# Tuning an antibody against 3-deoxy-D-manno-octulosonic acid transferase

The antibody Fv studied here covers a patch of helices, loops and a short strand on 3-deoxy-D-manno-octulosonic acid transferase from Gammaproteobacteria. The patch mixes small hydrophobic side chains with acidic and basic ones.

Target sequence, possibly one domain of the enzyme: METELWPNLIAALHKRKIPLVIANARLSARSAAGYAKLGKFVRRLLRRITLIAAQNEEDGARFVALGAKNNQVTVTGSLKFDIL

Starting antibody: VH: EVQLVESGPALVKPTQTLTLTCSFSGFSLDDDDAFPSWIRQPPGKALEWLALIIPLVNNDYITYSSSLKTRLTISKDTSKSQVVLTMTNMDPVDTATYYCARNLNPDGFNGFPFDLWGRGTLVTVSS VL: QPVLTQPPSASGTPGQRVTISCSGSSSNPFDLDVSWYQQVPGTAPKLLIYGDDERPSGVPDRFSGSKSATSASLAISGLQSEDEADYYCAAIDTGESLIVVFGGGTKLTVL

Co-folded model of the target and the binder:
């Protein structure tokens, strides 16, 4: 199931300073291309998320390509969390 | 103060493996919104991107030029402030100036601009 | 791998406005921001434009960028002899893997 971005919910949580974690996040190349057409809007939206736990490296990199910071993205298929 | 300096052999023979090192200072490979990359340019020809590392929280994403990916390996050593590119099975057509560069991930933008480049190192593959 | 096509050359006289195009076979590489690089012969490339139309500190405002669905454009107004260089566009394709693509380059001659 593709990850859906909910602009009004994300904005409301951000305004209230509530951390938001997206677990098990997926982003196909087709969905990334669709979101990219929203330009700066999607970049602003992604940077309001506290942490994106992507399912694999390719999906994680696509979130960064859309405008997430690299320090927002972790890969859930990795047991490297003890390295943090 | 931020610097990137390429080092490696100026001459290799066909079929040999090329190893290039980029030494950098003034930023961290893991802590900044800055990503190491390699680009090459054959004499008189266009720039050709080779490889990129995007450091994620608990993993690195590594991507390569699709036409060259079977011959390329990029790695980083944060403790030495170095990034290494290895290219196998060199051929005279691989004669080029090899650049290391830095991509930024600037707030509010994407497309990963190359804001800083090394001076480049010419690698000649003998015929 | 996607291809970005630039004219191989461009020319103008001092004071004129010159544009350099960067077109793709599809819209895919232009979904993300485009960057432009200036390369004086014998030197490393230098970032000229990022974010489609933003200038880094130290780049004169006579350099400007724009983008549409399948192309990007670099404009140089008030052309000066020091602008004689090679110019490259770059974009990211978000296909199966992220791939950085450079255009073929444009040699600008100032007459």
């Amino acid at each position: 199931m593709e990850t859906e971005l909910w602009p009004n919910l994300i904005a409301a949580l951000h305004k209230r300073k509530i951390p938001l974690v997206i677990a098990n996040a997926r982003l196909s190349a087709r969905s990334a291309a669709g979101y990219a057409k929203l330009g700066k809007f999607v970049r602003r939206l992604l940077r309001r998320i506290t942490l994106i736990a992507a399912q694999n490296e390719e999906d994680g990199a696509r979130f960064v390509a859309l405008g997430a910071k690299n320090n927002q993205v972790t890969v859930t298929g990795s047991l490297k969390f003890d390295i943090l | 103060e931020v610097q990137l300096v390429e080092s490696g052999p100026a001459l290799v023979k066909p079929t040999q493996t090329l190893t290039l090192t980029c030494s950098f200072s003034g930023f961290s490979l893991d802590d900044d919104d800055a990503f190491p990359s390699w680009i090459r340019q054959p004499p008189g020809k266009a720039l050709e991107w080779l490889a990129l590392i995007i450091p994620l929280v608990n993993n690195d994403y590594i991507t390569y030029s699709s036409s060259l990916k079977t011959r390329l390996t990029i790695s980083k050593d944060t403790s030495k402030s170095q990034v290494v590119l290895t290219m196998t099975n060199m051929d005279p057509v691989d004669t080029a100036t090899y650049y290391c560069a830095r991509n930024l991930n600037p707030d509010g933008f994407n497309g990963f601009p190359f804001d800083l480049w090394g001076r480049g190192t010419l690698v000649t593959v003998s015929s | 791998q996607p291809v970005l096509t630039q004219p191989p050359s461009a020319s103008g006289t001092p004071g004129q406005r010159v544009t350099i195009s960067c077109s793709g076979s599809s819209s895919n590489p232009f979904d993300l921001d485009v960057s432009w690089y200036q390369q004086v012969p014998g030197t490393a490339p230098k970032l000229l434009i990022y974010g489609d139309d933003e200038r880094p500190s130290g780049v004169p405002d006579r350099f400007s960028g724009s983008k549409s669905a399948t192309s990007a454009s670099l404009a140089i107004s008030g052309l000066q002899s020091e602008d004689e260089a090679d110019y490259y566009c770059a974009a990211i394709d978000t296909g199966e893997s992220l791939i950085v693509v450079f255009g073929g380059g444009t040699k600008l001659t100032v007459l």

All structures and effects on binding are computed, not measured, and reflect how a structure predictor judges the interface. Numbering runs sequentially along each chain, not by an antibody scheme. Each variant alters the parent sequence, meaning the best antibody so far, and contact partners always belong to the target.

## The strand and the basic helix

The first variant makes the heavy-chain swaps L56V, N58G, D107G and N110G. In the parent, Leu56 rests against target Val73, and Asn58 hydrogen-bonds to Thr74 and the Val75 backbone. Asp107 forms a salt bridge with Arg47, while Asn110 bonds to Arg43 and the Ala65 backbone.

The modelled interface deteriorates. Val56 still reaches Val73 and Gly107 bonds to Arg47 through its backbone, but Gly58 and Gly110 hardly engage the target. Losing the polar side chains probably outweighs the new backbone bonding.

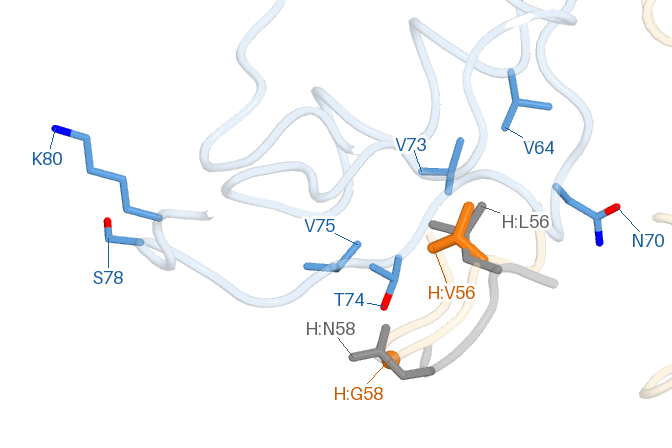
Heavy-chain L56V and N58G near target Val73, Thr74 and Val75, with old side chains gray, new ones orange and target residues blue. In every panel, a dashed line is a polar contact in that particular model; only those that persist from model to model count as bonds in the text.

Next come heavy-chain N59F, P106F and F109I with light-chain D33S. Asn59 hydrogen-bonds to target Glu57, the Pro106 backbone bonds to Arg47, and Phe109 brushes the basic helix. Light-chain Asp33 pairs with Arg43.

Predicted affinity is lower, and no reliable binding pose emerges. Phenylalanine cannot reproduce asparagine's hydrogen bond and serine lacks aspartate's charge, so either might contribute.

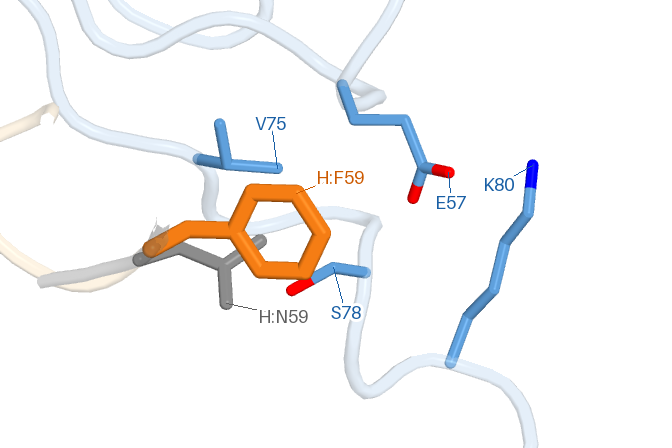
Heavy-chain N59F near target Glu57 and Val75.

Another variant combines heavy-chain N58D, D107W and N110D with light-chain L32E. The original residues respectively contact the target's strand, Arg47, Arg43 and Ala65.

This set is predicted to be strongly deleterious, and the antibody cannot be placed with confidence. Aspartate lacks asparagine's side-chain hydrogen-bond donor, and glutamate brings charge to a nonpolar contact, both plausible costs.

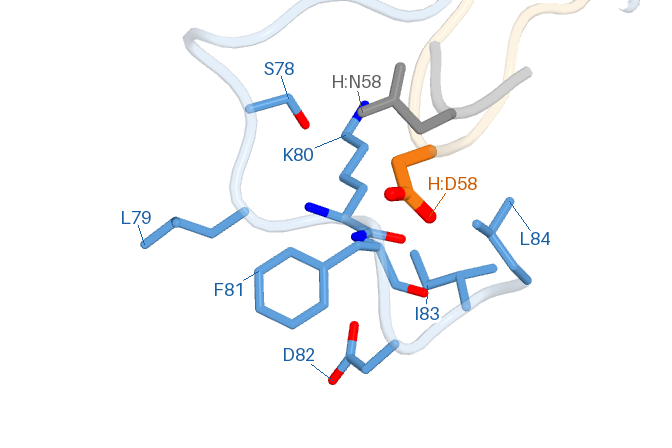
Heavy-chain N58D laid onto the parent's pose, with target Ser78 through Leu84.

Heavy-chain D33E, L56F, N59F and F109P follow. Asp33 forms a salt bridge with target Lys69, Leu56 meets Val73, Asn59 bonds to Glu57, and Phe109 skims the basic helix.

The variant underperforms in silico, with its placement uncertain. Aromatic rings may crowd the strand, or proline may distort CDR-H3, but no contacts are available to decide.

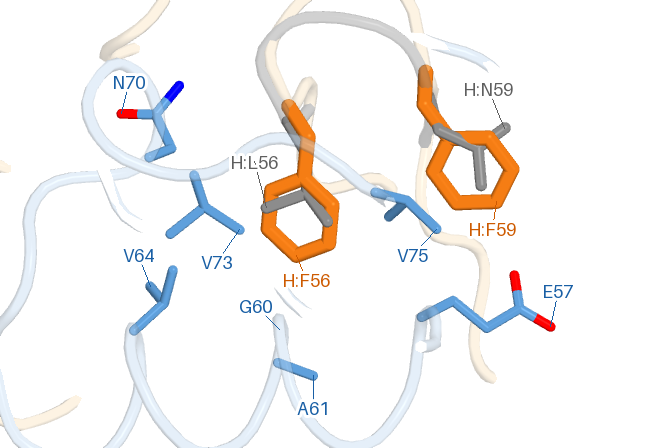
Heavy-chain L56F and N59F near target Glu57, Val73 and Val75.

## The hydrophobic centre and its borders

Heavy-chain I54Y and L56P are paired with light-chain N28R and D33S. Ile54 lightly touches target Val64 and Asn70, and Leu56 lies on Val73. Light-chain Asn28 grazes Ala33, while Asp33 pairs with Arg43.

Predicted affinity is far lower, and no dependable pose is found. Tyrosine's bulk and proline's constrained backbone could reshape CDR-H2, compounding the removal of the charge facing Arg43.

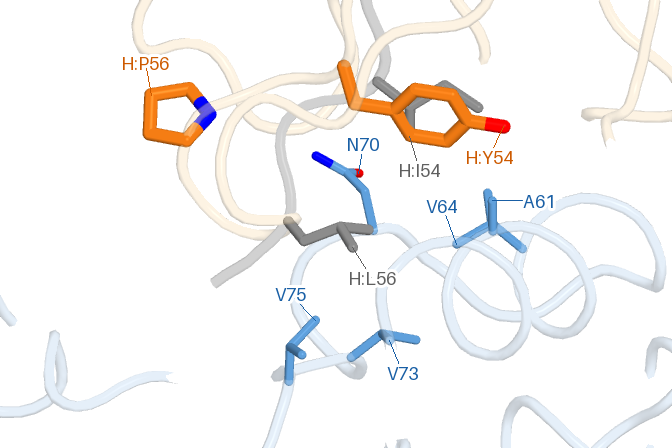
Heavy-chain I54Y and L56P laid onto the parent's pose, near target Val64, Asn70 and Val73.

The next swaps are heavy-chain N58T and F112H with light-chain N28D and L98I. Asn58 bonds to the strand and Asn28 is peripheral. Phe112 covers target Val64 and Ala65, and Leu98 covers Ala61 and Ala65.

Together they are predicted to diminish binding. The geometry is unresolved, but polar histidine may suit this hydrophobic patch less well than phenylalanine does.

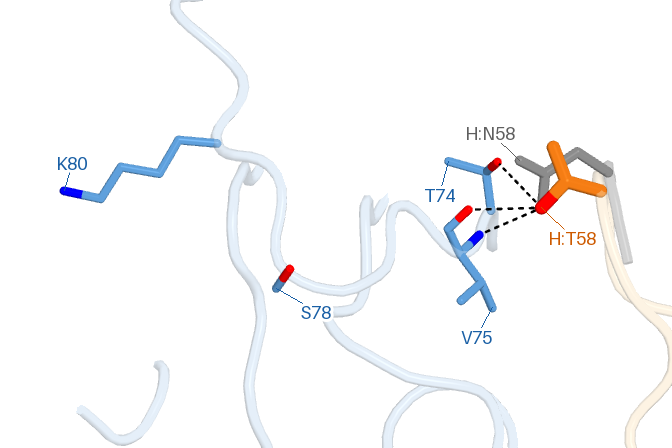
Heavy-chain N58T near target Thr74 and Val75.

Still working from the starting antibody, a variant introduces heavy-chain D33G and P106S with light-chain S97R and I99A. Heavy-chain Asp33 pairs with target Lys69, and the Pro106 backbone bonds to Arg47. Neither light-chain residue has a persistent contact.

The modelled interface improves, and all four swaps enter the parent sequence. Arg97 forms salt bridges with target Glu57 and Glu58, while Gly33 and Ser106 touch only lightly and Ala99 stays unengaged. A long, positive side chain reaching an acidic patch is the likeliest explanation, although its effect is not isolated.

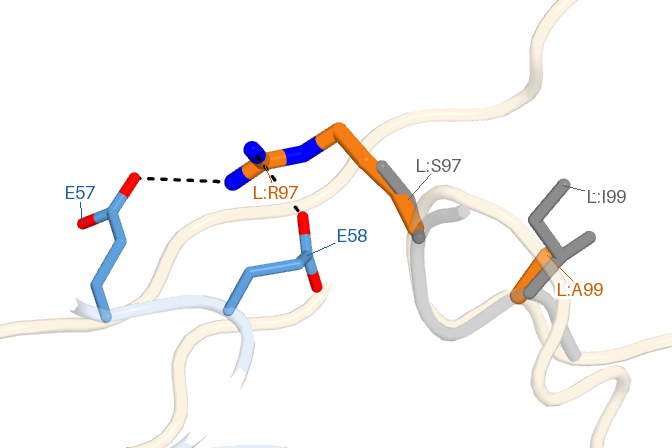
Light-chain S97R and I99A with target Glu57 and Glu58.

## The heavy-chain loops and their neighbours

The new parent receives heavy-chain D30F, L56S, N105G and G108A. Asp30 grazes target Asn70 and Leu56 contacts Val73. Asn105 hydrogen-bonds to Arg47, and the Gly108 backbone to Arg43.

The modelled interface deteriorates sharply. Phe30 gains contact with Asn71, Ser56 still meets Val73, and the Gly105 backbone bonds to Arg47. However, Ala108 loses the Arg43 bond and heavy-chain Asn59 loses its bond to Glu57. Glycine permits backbone shapes that alanine resists, which may matter at position 108.

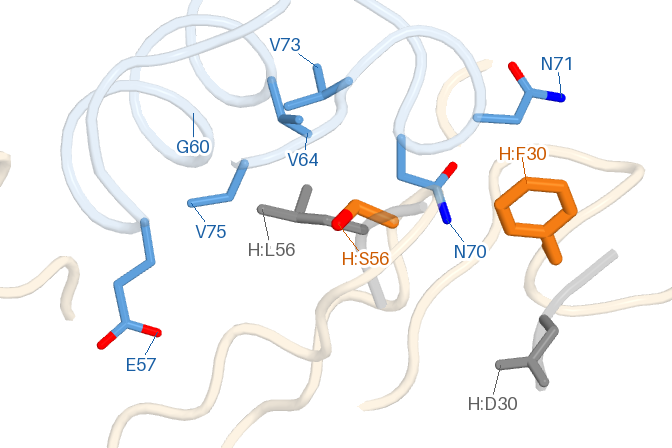
Heavy-chain D30F and L56S near target Asn70, Asn71 and Val73.

Heavy-chain G108A is also tried with L56V, Y61V and N105H on the same chain. Besides the contacts with Arg43, Val73 and Arg47, this involves Tyr61, which spans target Glu57, Glu58 and Ala61.

The combination is predicted to be deleterious. Val56 keeps its contact and His105 moves to Gly67 and Ala68, but Val61 reaches only Glu57 and Ala108 disengages. Light-chain Arg97 also loses its bridge to Glu57. Reduced coverage of both charged patches may be responsible.

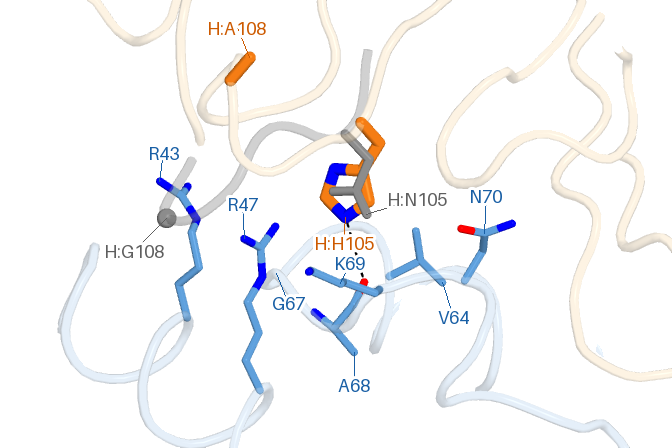
Heavy-chain N105H and G108A near target Arg43, Arg47, Gly67 and Ala68.

Consider heavy-chain D60R, Y61G, F109L and F112G. Asp60 and Phe109 make only glancing contacts, Tyr61 lies across the acidic patch, and Phe112 sits on target Val64 and Ala65.

Here predicted affinity is lower. Arg60 gains a salt bridge to Glu57 and Leu109 remains marginal, but the glycines give up the aromatic packing. The added charge pair apparently cannot compensate.

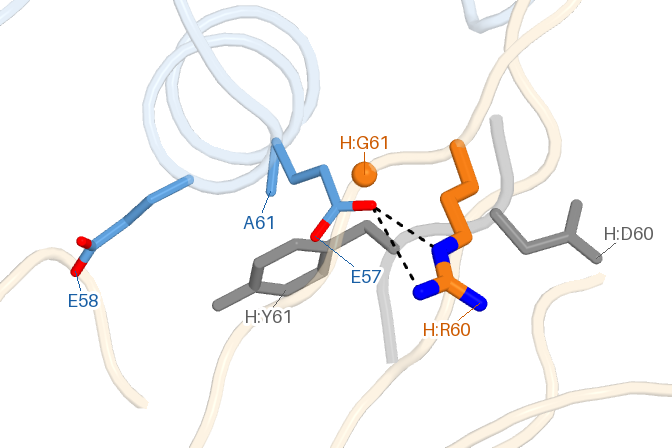
Heavy-chain D60R and Y61G near target Glu57, Glu58 and Ala61.

Heavy-chain V57D comes with light-chain D33E and L98W. Val57 nestles among target Asn71, Val73 and Thr74, bonding backbone to backbone with Val73. Asp33 pairs with Arg43, and Leu98 rests on Ala61 and Ala65.

This variant underperforms by a wide margin in silico and yields no trustworthy pose. Burying a charge against the strand could be costly, as could fitting tryptophan into a leucine's space.

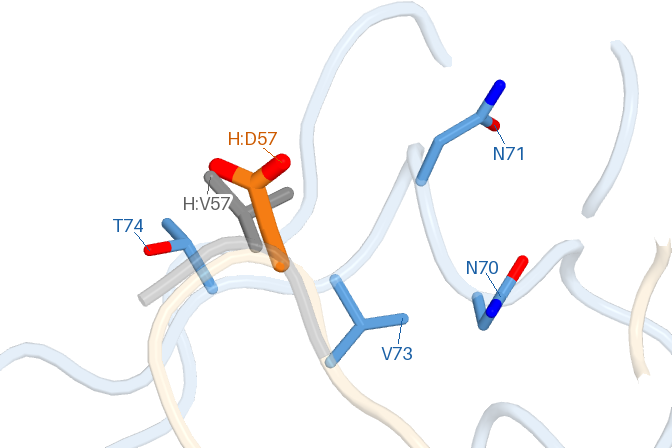
Heavy-chain V57D near target Asn71, Val73 and Thr74.

## Around the acidic patch and Arg62

Heavy-chain I54S and Y61T are joined by light-chain E96I. In this parent, Ile54 packs against target Val64, Tyr61 covers Glu57, Glu58 and Ala61, and the Glu96 backbone bonds to Arg62.

The swaps are predicted to diminish binding greatly, leaving the complex poorly defined. Smaller, polar heavy-chain residues probably leave this helix underpacked.

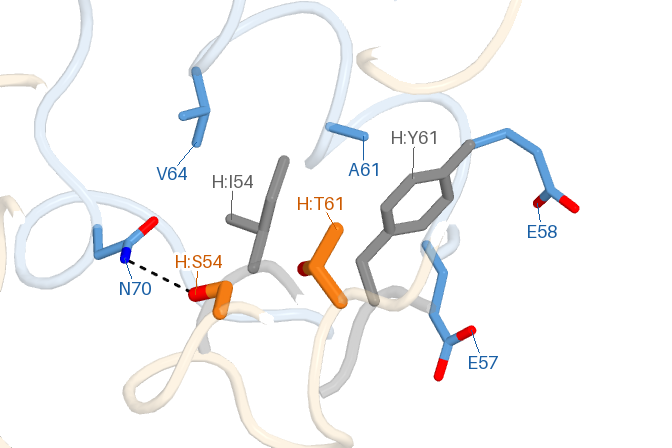
Heavy-chain I54S and Y61T near target Glu57, Ala61 and Val64.

Another variant carries heavy-chain G33H and S106Q with light-chain E96H. Gly33 and Ser106 just brush target Asn70 and Arg47, respectively, while Glu96 makes its backbone bond to Arg62.

The change is predicted to be about neutral, so the parent stays. His33 and Gln106 remain marginal. His96 disengages, but the light-chain Thr94 backbone picks up Arg62, possibly offsetting lost contacts.

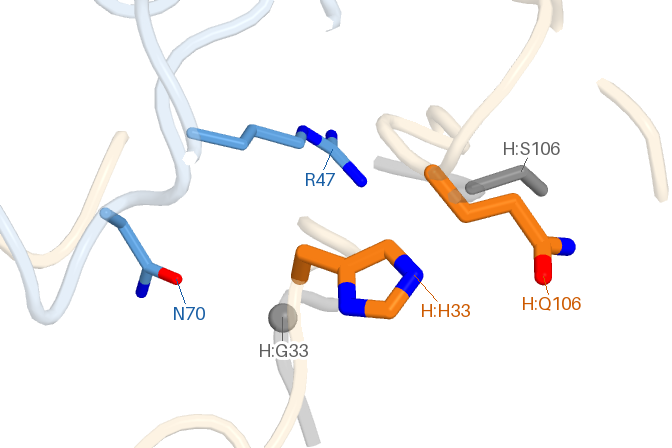
Heavy-chain G33H and S106Q with target Asn70 and Arg47.

Heavy-chain D32A and D107E are then combined with light-chain T94I. Asp32 has no stable contact, Asp107 forms a salt bridge with target Arg47, and Thr94 grazes Ala29 and Arg62.

These swaps are predicted to boost binding, and all three are carried forward. Ile94 packs against target Ala29, Ala32 and Arg62. Heavy-chain Ala32 only skims Asn70 and Asn71, though neighbouring Gly33 gains a backbone bond to Asn70, and Glu107 loses the salt bridge. Isoleucine's larger nonpolar surface plausibly helps, but no swap is tested alone.

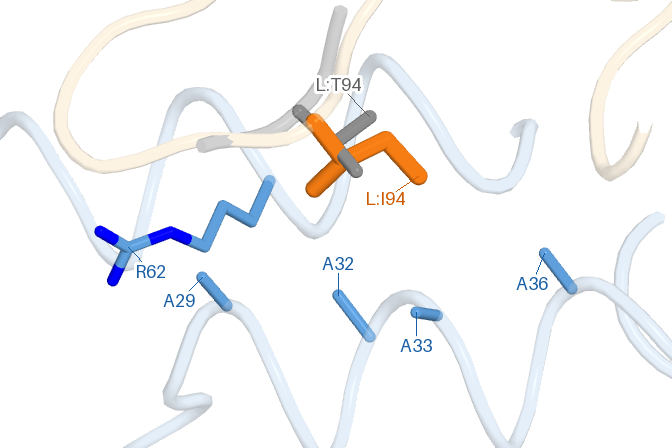
Light-chain T94I near target Ala29, Ala32 and Arg62.

On this parent come heavy-chain A32R, Y61D and F109M. Ala32 and Phe109 touch the target lightly, and Tyr61 still spans Glu57, Glu58 and Ala61.

The modelled interface deteriorates and the pose shifts. Arg32 stays marginal, Met109 disengages, and Asp61 contacts Glu57 and Ala61. Light-chain Arg97 loses its bridge to Glu57, and Ile94 its packing against Arg62. Repulsion between aspartate and the acidic patch is a reasonable explanation.

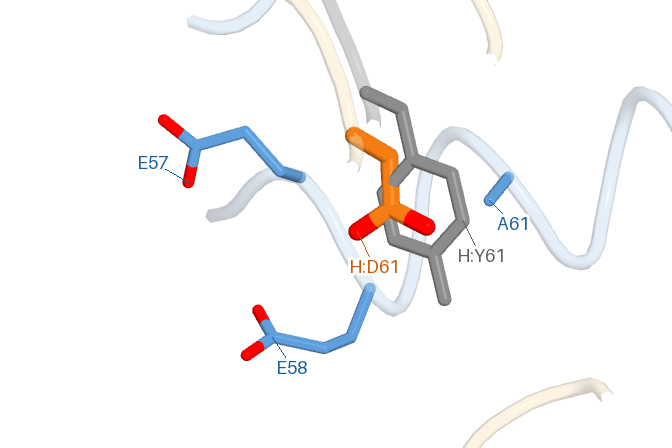
Heavy-chain Y61D near target Glu57, Glu58 and Ala61.

## The whole interface

The best design carries heavy-chain D32A, D33G, P106S and D107E with light-chain T94I, S97R and I99A. It far outperforms the starting antibody in silico, and its interface is predicted with moderate confidence.

Final sequence: VH: EVQLVESGPALVKPTQTLTLTCSFSGFSLDDAGAFPSWIRQPPGKALEWLALIIPLVNNDYITYSSSLKTRLTISKDTSKSQVVLTMTNMDPVDTATYYCARNLNSEGFNGFPFDLWGRGTLVTVSS VL: QPVLTQPPSASGTPGQRVTISCSGSSSNPFDLDVSWYQQVPGTAPKLLIYGDDERPSGVPDRFSGSKSATSASLAISGLQSEDEADYYCAAIDIGERLAVVFGGGTKLTVL

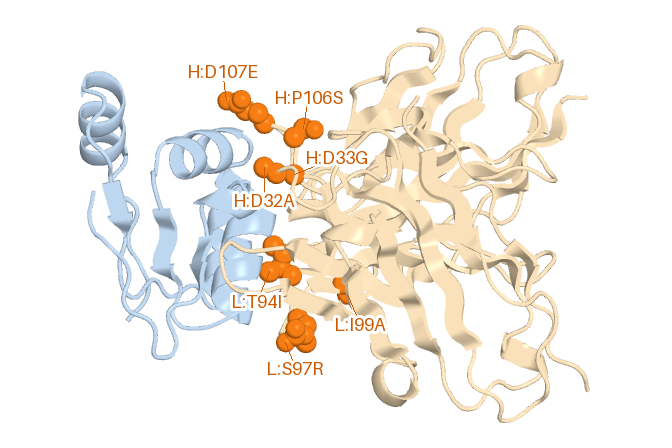
The final complex, with the target pale blue, the antibody pale orange and side chains that differ from the start as orange spheres.

The predictions favor hydrophobic cover over target Ala61, Val64 and Ala65, supplied by heavy-chain Phe35, Tyr61 and Phe112 and light-chain Leu32 and Leu98. Along the strand, they favor aliphatic heavy-chain Leu56 and Val57 beside the hydrogen-bonding amides of Asn58 and Asn59.

At the edges, the preferred pattern has positive light-chain Arg97 facing Glu57 and Glu58, and nonpolar light-chain Ile94 against Ala29 and Ala32. Target Arg43 is met by acidic light-chain Asp33 and by heavy-chain Gly108 and Asn110. Salt bridges to Lys69 and Arg47 appear dispensable.

The predictions disfavor shrinking the central aromatics, adding charge at nonpolar contacts, placing an acid beside the target's glutamates, and replacing heavy-chain Gly108. Because the swaps come in groups, each of these preferences remains an inference.